Side chain choices in a minibinder against an ABC transporter ATP-binding protein

This site on an ABC transporter ATP-binding protein from Bacilli posed a problem of mixed chemistry. Its hydrophobic side chains lay among lysines, arginines and polar loops, so a binder had to cover nonpolar surface while leaving charged groups with water or a suitable partner. All structures and outcomes here were computed, and none was measured.

Target sequence: MTNNILEVKQLTKKYHNFTAVKGISFELERGKTLAILGPNGAGKSTTLKMIYATTPITTGQISINGINVAQDPRRSKWEIGVVMQEDLLDTTLTVLDNMIAHAILFDISFKIARKRGIELLHFVGLDNYWDKQVYSLSGGMRRRLVLARSLVNNPKLIILDEPTTGLDIQSRHVFWSKLNELKLQGVSILLTSHYVDEIETLADNVLIIDHGTIIANGSVKTLANDLGYENLEKAYLKLTKFDEEAKNIEQTKS

Starting 64-residue minibinder: MKEEIKEILRNKVRENLERARDKKLSPAARRYNENMAEYLLFILAGDEIGQKMLKEFDEIEADN

Co-folded model of the target and the binder:
């Protein structure tokens, strides 16, 4: 085995009579970026929730930096930063106070939290806004604040759930540039996305998930050609049977 | 993390999940509250009481 930061083995999540994730296995090498591509409801967010331990695993195993997530979620939490789809910021606190409050919940002292908070705000281009209320930030600025907040515990793995959904094009590219900077620093990245351009910009490898299963896995640069498709978007649409669904809609219109 | 802080976070999770089921709130507000509860559960790092609350919430939503 190569030096993997994340290992997922036969991961299953069942809700009552519905199985959301159906025995999937994959890994992420240190310093690499893995993207999970798939339609809504395919199991992307459920997989992430098990990785950062907000939802218990039904069967299977997850290890982060050699730590079994189910057995020691307190230790695995320290290895990760999480950027959820919603901002989830405290709008009653300043920009810097949001950073400090999060760091304190990781048992980081106030002195260190403040210093690290200022450094991270500079990293994401928000150092001139440290004393502003969160409500005064644009959507793109709030996403970068959430990214900065996820870094206060100095994680080895950052996990992002649809990180740029709803942002304008300029804001998406600014956010992507910060993720690429982290990757160049050796940080490992796991993200979910609906957007092929986001995946092509950020990821080394892509998983395509549909109906709770991995239907393709490979290098972002070569997967489409390896499967016989012109590009990743065409591979994705064909593998998730989008073209047949579109034909069915056209037929019913007639 | 001190136990007093854990209990504060558990109470916030409970409040968020109650709002996530409150049909008087918009779908966006209910979704936001559910996501906030999940974020707090990440902070609590596998807290059994918090996970039980979310499991019960998920089971009710699955039955609907």
């Amino acid at each position: 085995m190569t030096n993997n930061i994340l290992e997922v083995k036969q991961l299953t999540k069942k809700y009552h009579n519905f199985t959301a994730v159906k025995g999937i296995s994959f890994e992420l090498e240190r310093g690499k970026t893995l993207a999970i591509l798939g339609p809504n409801g395919a199991g992307k967010s459920t997989t992430l929730k098990m990785i950062y331990a907000t939802t218990p695993i039904t069967t299977g195993q997850i290890s982060i930096n050699g730590i079994n997530v189910a057995q020691d979620p307190r230790r695995s939490k320290w290895e990760i930063g999480v950027v959820m789809q919603e901002d989830l910021l405290d709008t009653t606190l300043t920009v810097l106070d949001n950073m400090i409050a999060h760091a304190i919940l990781f048992d980081i002292s106030f002195k260190i939290a403040r210093k690290r908070g200022i450094e991270l705000l500079h990293f994401v281009g928000l150092d001139n806004y440290w004393d502003k209320q969160v409500y005064s930030l644009s959507g793109g600025m709030r996403r970068r604040l959430v990214l900065a907040r996820s870094l206060v515990n100095n994680p080895k793995l950052i996990i992002l759930d649809e990180p740029t959904t709803g942002l304008d094009i300029q804001s998406r590219h600014v956010f992507w540039s910060k993720l690429n900077e982290l990757k160049l620093q050796g940080v490992s990245i796991l993200l979910t996305s609906h957007y092929v351009d986001e995946i092509e910009t950020l990821a080394d490898n892509v998983l395509i998930i549909d109906h709770g299963t991995i239907i393709a896995n490979g290098s972002v640069k070569t997967l489409a050609n390896d499967l016989g498709y012109e590009n990743l978007e065409k591979a994705y649409l064909k593998l998730t049977k989008f073209d047949e669904e579109a034909k069915n809609i056209e037929q019913t219109k007639s | 993390m001190k136990e007093e802080i854990k209990e504060i976070l558990r109470n916030k999770v409970r409040e968020n999940l109650e709002r996530a089921r409150d049909k008087k709130l918009s779908p966006a507000a209910r979704r936001y509250n559910e996501n906030m509860a999940e974020y707090l559960l990440f902070i609590l790092a596998g807290d059994e009481i918090g996970q039980k609350m979310l499991k019960e919430f998920d089971e009710i939503e699955a039955d609907n």

The first mutant changed glutamate 38 to histidine in binder helix 2, and was computed to bind more tightly. The glutamate had formed a salt bridge with target Lys49. Histidine still lay against that lysine and added packing and a hydrogen bond with target Thr54, which may have outweighed the lost charge pair. Elsewhere, binder Asn35 gained a hydrogen bond to target Glu86 and binder Ala62 and Asp63 reached target His16, while binder Gln51 lost its hydrogen bond. This mutant became the working design.

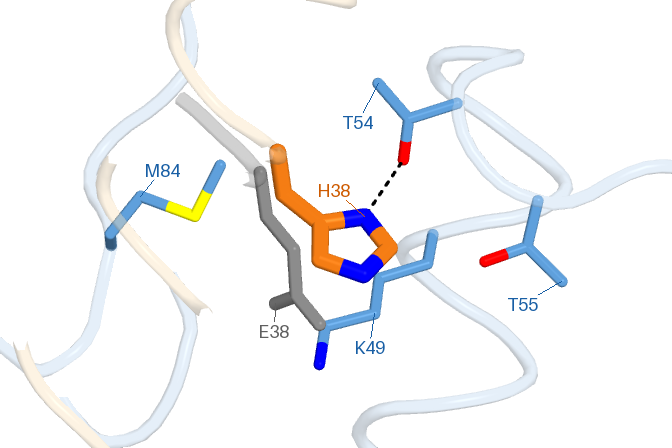
Glutamate 38 (gray) to histidine (orange), with target Lys49, Thr54, Thr55 and Met84 in blue. In every panel, a dashed line is a polar contact in that particular model; the description keeps to bonds found in a majority of the models.

Carrying methionine 1 to tyrosine, the binder was predicted to bind worse than the working design. This terminal residue exchanged a backbone hydrogen bond to target Asp107 for a hydrogen bond to the backbone of target Leu105 and packing against it, apparently a poor trade. Methionine stayed.

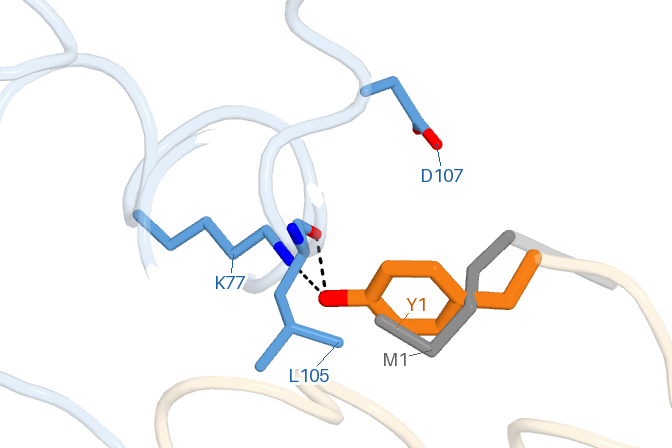
Methionine 1 to tyrosine, near target Lys77, Leu105 and Asp107.

Leucine 54 to alanine, in helix 3, tied with the working design in predicted binding. The leucine had only grazed target Thr54 and Thr55, and alanine still brushed the former, so there was probably little packing to lose. The mutation was not kept.

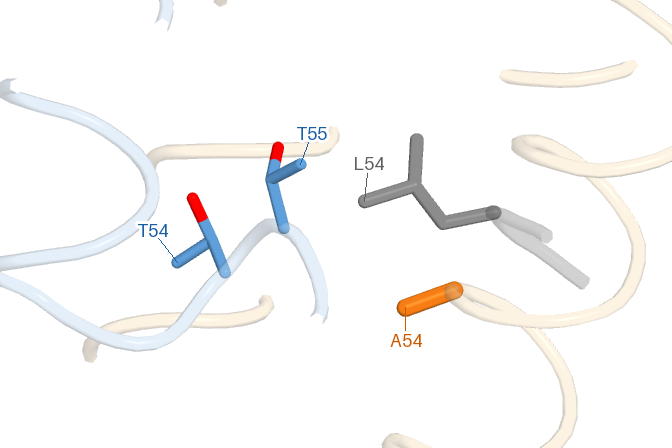
Binder leucine 54 to alanine, beside target Thr54 and Thr55.

Alanine 45 to glutamate, in the loop after helix 2, was a large predicted regression. Alanine had rested against target Arg74 and Lys77, and glutamate added salt bridges to both, so the contacts alone did not explain the loss. Stripping water from a carboxylate here may have cost more than the charge pairs returned. Alanine was retained.

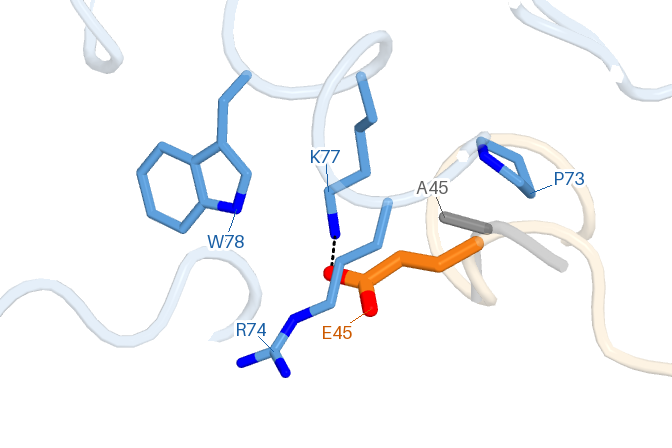
Alanine 45 to glutamate, with target Pro73, Arg74, Lys77 and Trp78.

Weaker binding was computed for tyrosine 32 to serine in helix 2. The ring had covered target Glu86 and Leu88, which the short serine hardly reached. Lost coverage of that loop was the likely cause, and the tyrosine remained.

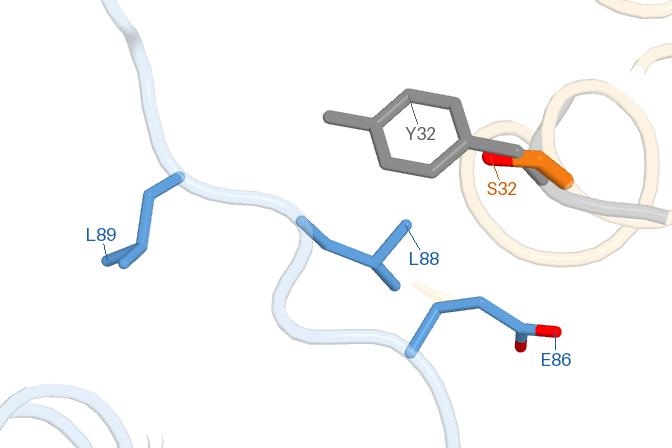
Tyrosine 32 to serine, facing target Glu86, Leu88 and Leu89.

With tyrosine 39 to glutamine, also in helix 2, the binder was expected to bind far worse. Tyrosine had nestled among target Met84, Leu88, His102 and Arg149, hydrogen bonding to the histidine and arginine. Glutamine still met Met84 and Leu88 and formed hydrogen bonds to Arg149 and the Leu88 backbone, but lost His102 and the packing against Arg149. Hydrogen bonds apparently could not replace a broad ring, and the mutant was dropped.

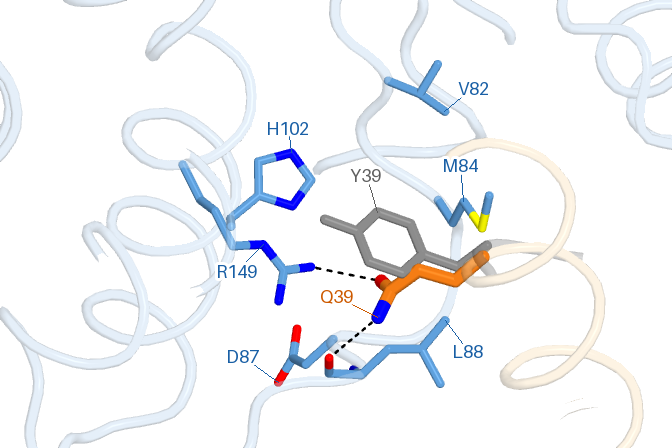
Tyrosine 39 to glutamine, among target Met84, Leu88, His102 and Arg149.

Arginine 31 to histidine, set against the working design, gave a predicted tie. This helix 2 position went from skimming target Glu86 to hydrogen bonding with it. Such a bond may gain little where water competes for the same groups. Arginine stayed.

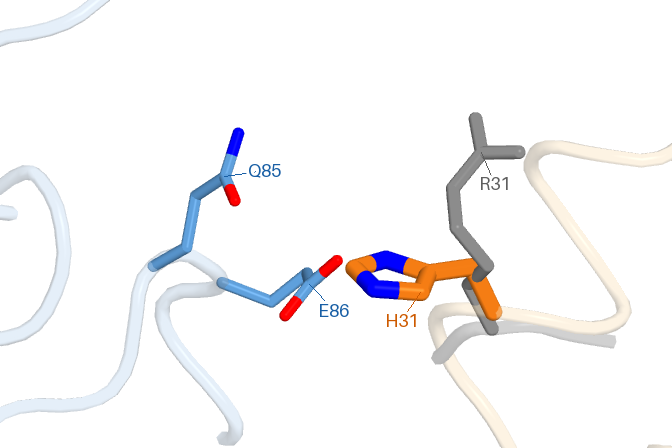
Arginine 31 to histidine, near target Gln85 and Glu86.

Isoleucine 43 to valine, at the end of helix 2, brought no change in modelled binding. Valine lost contact with target His102, and binder Tyr39 lost its hydrogen bond to target Arg149. Packing against target Leu105 and the backbone hydrogen bond to target Lys77 survived and seemed sufficient. The working design kept isoleucine.

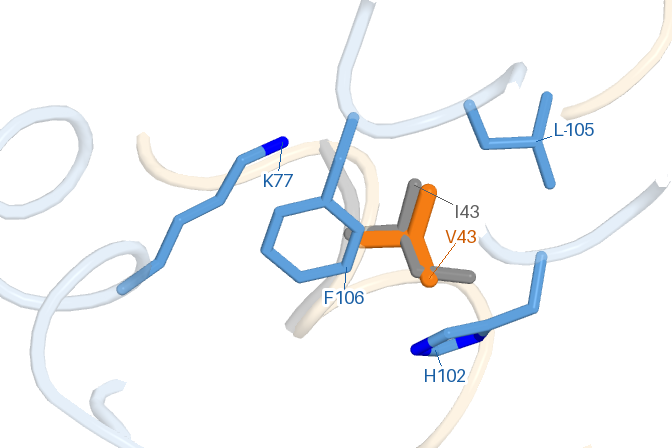
Isoleucine 43 to valine, with target Lys77, His102, Leu105 and Phe106.

For leucine 54 to isoleucine, the computed binding was tighter. Local contacts offered no clear reason, since isoleucine only brushed target Thr54, much as leucine had. Binder Glu34 gained a salt bridge to target Lys49, while binder Tyr39 lost its hydrogen bond to target Arg149 and binder Ala62 left target His16. Branching nearer the backbone may have altered how helix 3 sat. The mutation was carried forward.

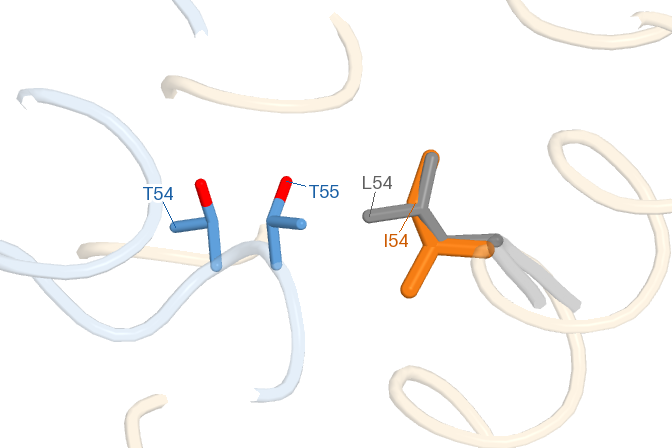
Binder leucine 54 to isoleucine, beside target Thr54 and Thr55.

Carrying phenylalanine 57 to leucine in helix 3, the binder was predicted to bind better than the working design. The ring had made no steady target contact, and leucine only grazed target Thr54, suggesting an indirect effect. Binder Ile54 now settled against target Thr54 and Pro56, and binder Asp58 paired with target Lys13, as though the smaller side chain let the helix seat better. Binder Glu34, Leu41 and Ala45 lost contact with target Lys49, Thr54 and Arg74, respectively. Leu57 joined His38 and Ile54 in the working design.

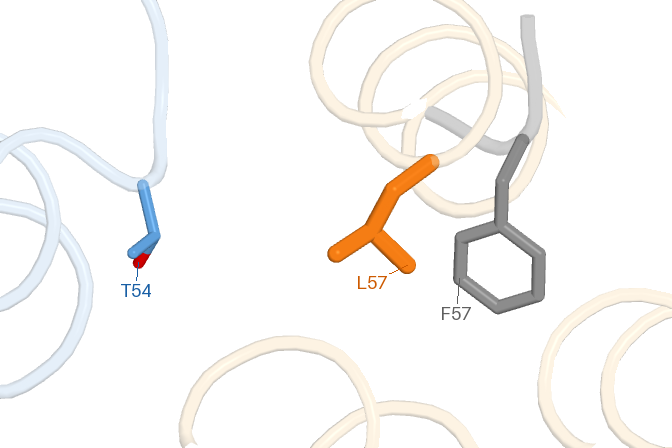
Phenylalanine 57 to leucine, near target Thr54.

Between alanine 45 to glycine and the working design, the prediction favored neither. Alanine by now lay against target Pro73 and Lys77, which glycine scarcely reached, so the methyl group seemed to contribute little. Glycine was not adopted.

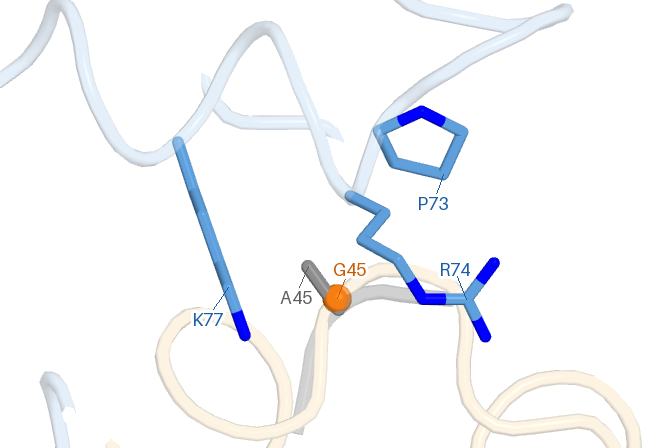
Alanine 45 to glycine, with target Pro73, Arg74 and Lys77.

Glutamate 61 to lysine, in helix 3, left expected binding unchanged. A salt bridge with target Lys49 gave way to packing against target Tyr15. Either the charge pair was worth little or the new contacts offset its loss. Glutamate remained.

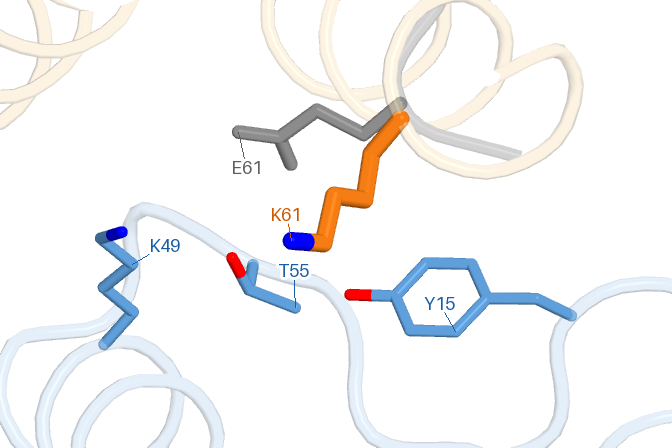
Glutamate 61 to lysine, near target Tyr15, Lys49 and Thr55.

Computed binding was unaltered by alanine 62 to serine, near the end of helix 3. Serine held on to target Tyr15 but lost target His16, suggesting that the latter contact was dispensable. The mutation was set aside.

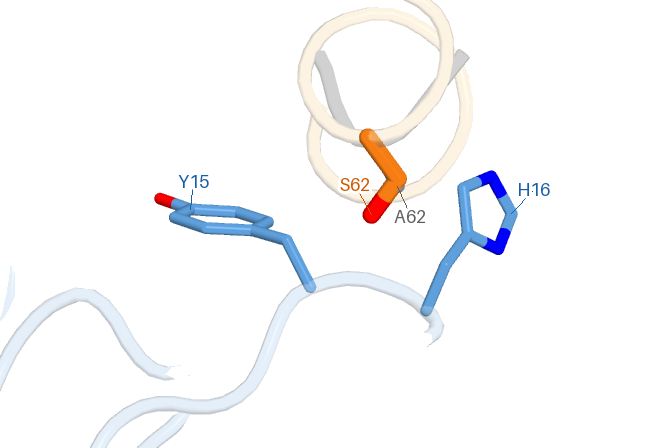
Alanine 62 to serine, beside target Tyr15 and His16.

With methionine 36 to glutamine in helix 2, the binder was modelled to bind like the working design. Both side chains leaned on target Leu88, so similar reach may have mattered more than polarity. Methionine was kept.

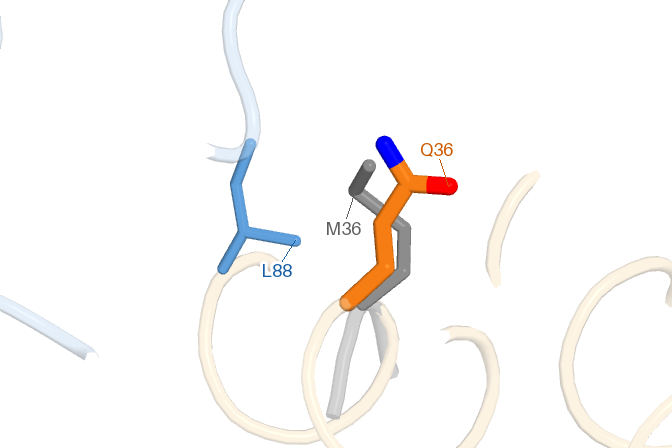
Methionine 36 to glutamine, facing target Leu88.

Isoleucine 54 to histidine, compared with the working design, left the predicted advantage with the working design. Histidine lay against target Thr54 but lost target Pro56. A flat, polar ring probably fitted there less well than the branched isoleucine, which stayed.

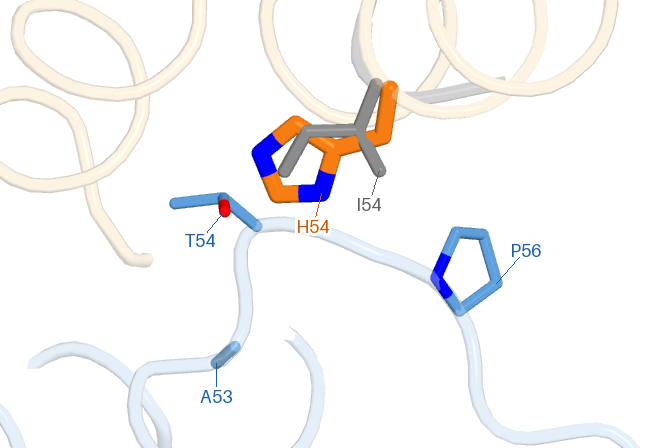
Binder isoleucine 54 to histidine, with target Ala53, Thr54 and Pro56.

Alanine 45 to leucine registered no predicted change. Leucine kept the contacts with target Pro73 and Lys77 and also reached target Ala53, but was not carried forward. Tolerance of both glycine and leucine pointed to charge, more than size, as the trouble with glutamate, although that mutant had been made on an earlier working design.

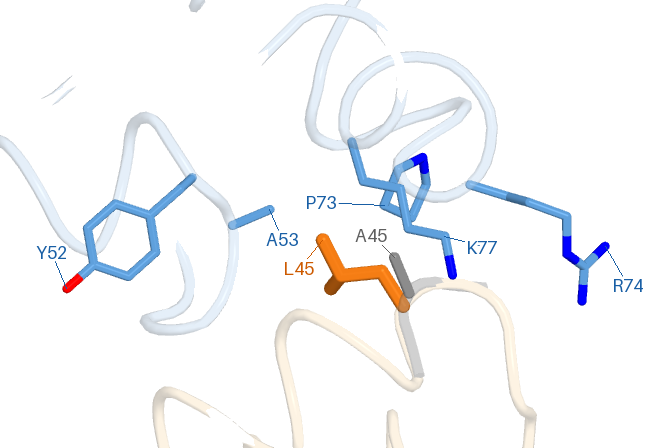
Alanine 45 to leucine, among target Tyr52, Ala53, Pro73, Arg74 and Lys77.

For asparagine 35 to leucine in helix 2, computed binding was about the same. Leucine gave up the hydrogen bond to target Glu86 while packing against both it and target Leu88, plausibly an even exchange. Asparagine was retained.

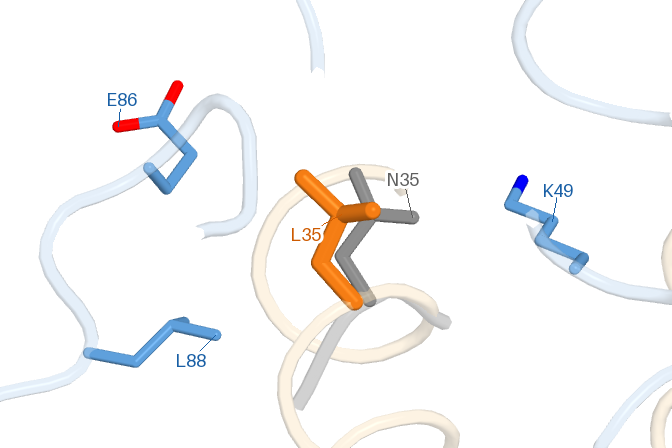
Asparagine 35 to leucine, near target Lys49, Glu86 and Leu88.

Carrying aspartate 63 to glutamine, the binder was expected to bind like the working design. The hydrogen bond to target His16 disappeared and nothing steady replaced it. Lying at the tip of helix 3, that bond had probably added little. Aspartate stayed.

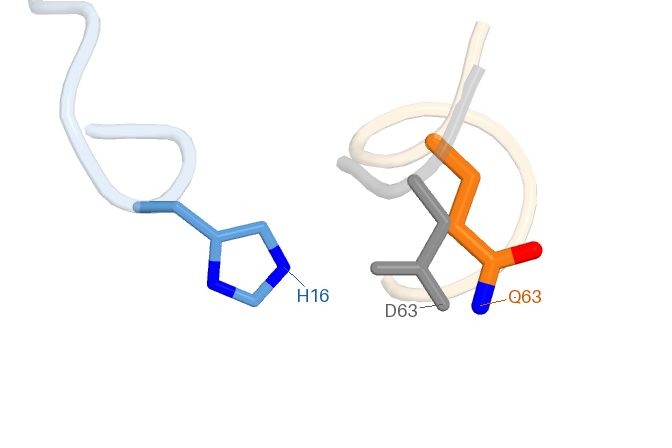
Aspartate 63 to glutamine, beside target His16.

The best design combined glutamate 38 to histidine, leucine 54 to isoleucine and phenylalanine 57 to leucine. It was predicted to bind far better than the start, with a confidently modelled interface.

Final sequence: MKEEIKEILRNKVRENLERARDKKLSPAARRYNENMAHYLLFILAGDEIGQKMIKELDEIEADN

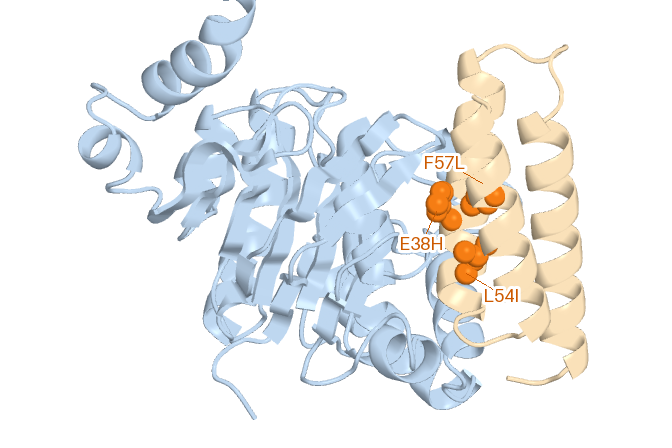
The final complex, with the target pale blue, the binder pale orange and the side chains that differ from the start as orange spheres.

The predictions favored an interface built on binder helix 2. Position 39 called for tyrosine, filling the space among target Met84, Leu88, His102 and Arg149, and position 32 for a large side chain over target Leu88. At position 38, a histidine reaching target Thr54 was preferred to a glutamate paired with target Lys49. Binder Phe42 sat among target Tyr52, Lys77, Ile80, Val82 and Phe106 and looked central, although it was never varied. In helix 3, the preference was for isoleucine at 54, against target Thr54 and Pro56, with leucine at 57.

The predictions argued against smaller polar replacements for binder Tyr32 and Tyr39, and against glutamate at 45, histidine at 54 and tyrosine at 1. Binder positions 31, 35, 36, 43, 61, 62 and 63 each tolerated the one substitution tried, and 45 accepted both glycine and leucine. Despite the target's many charges, an added salt bridge or hydrogen bond was a poor guide to predicted binding, which appeared to depend more on well-fitted aromatic and aliphatic side chains.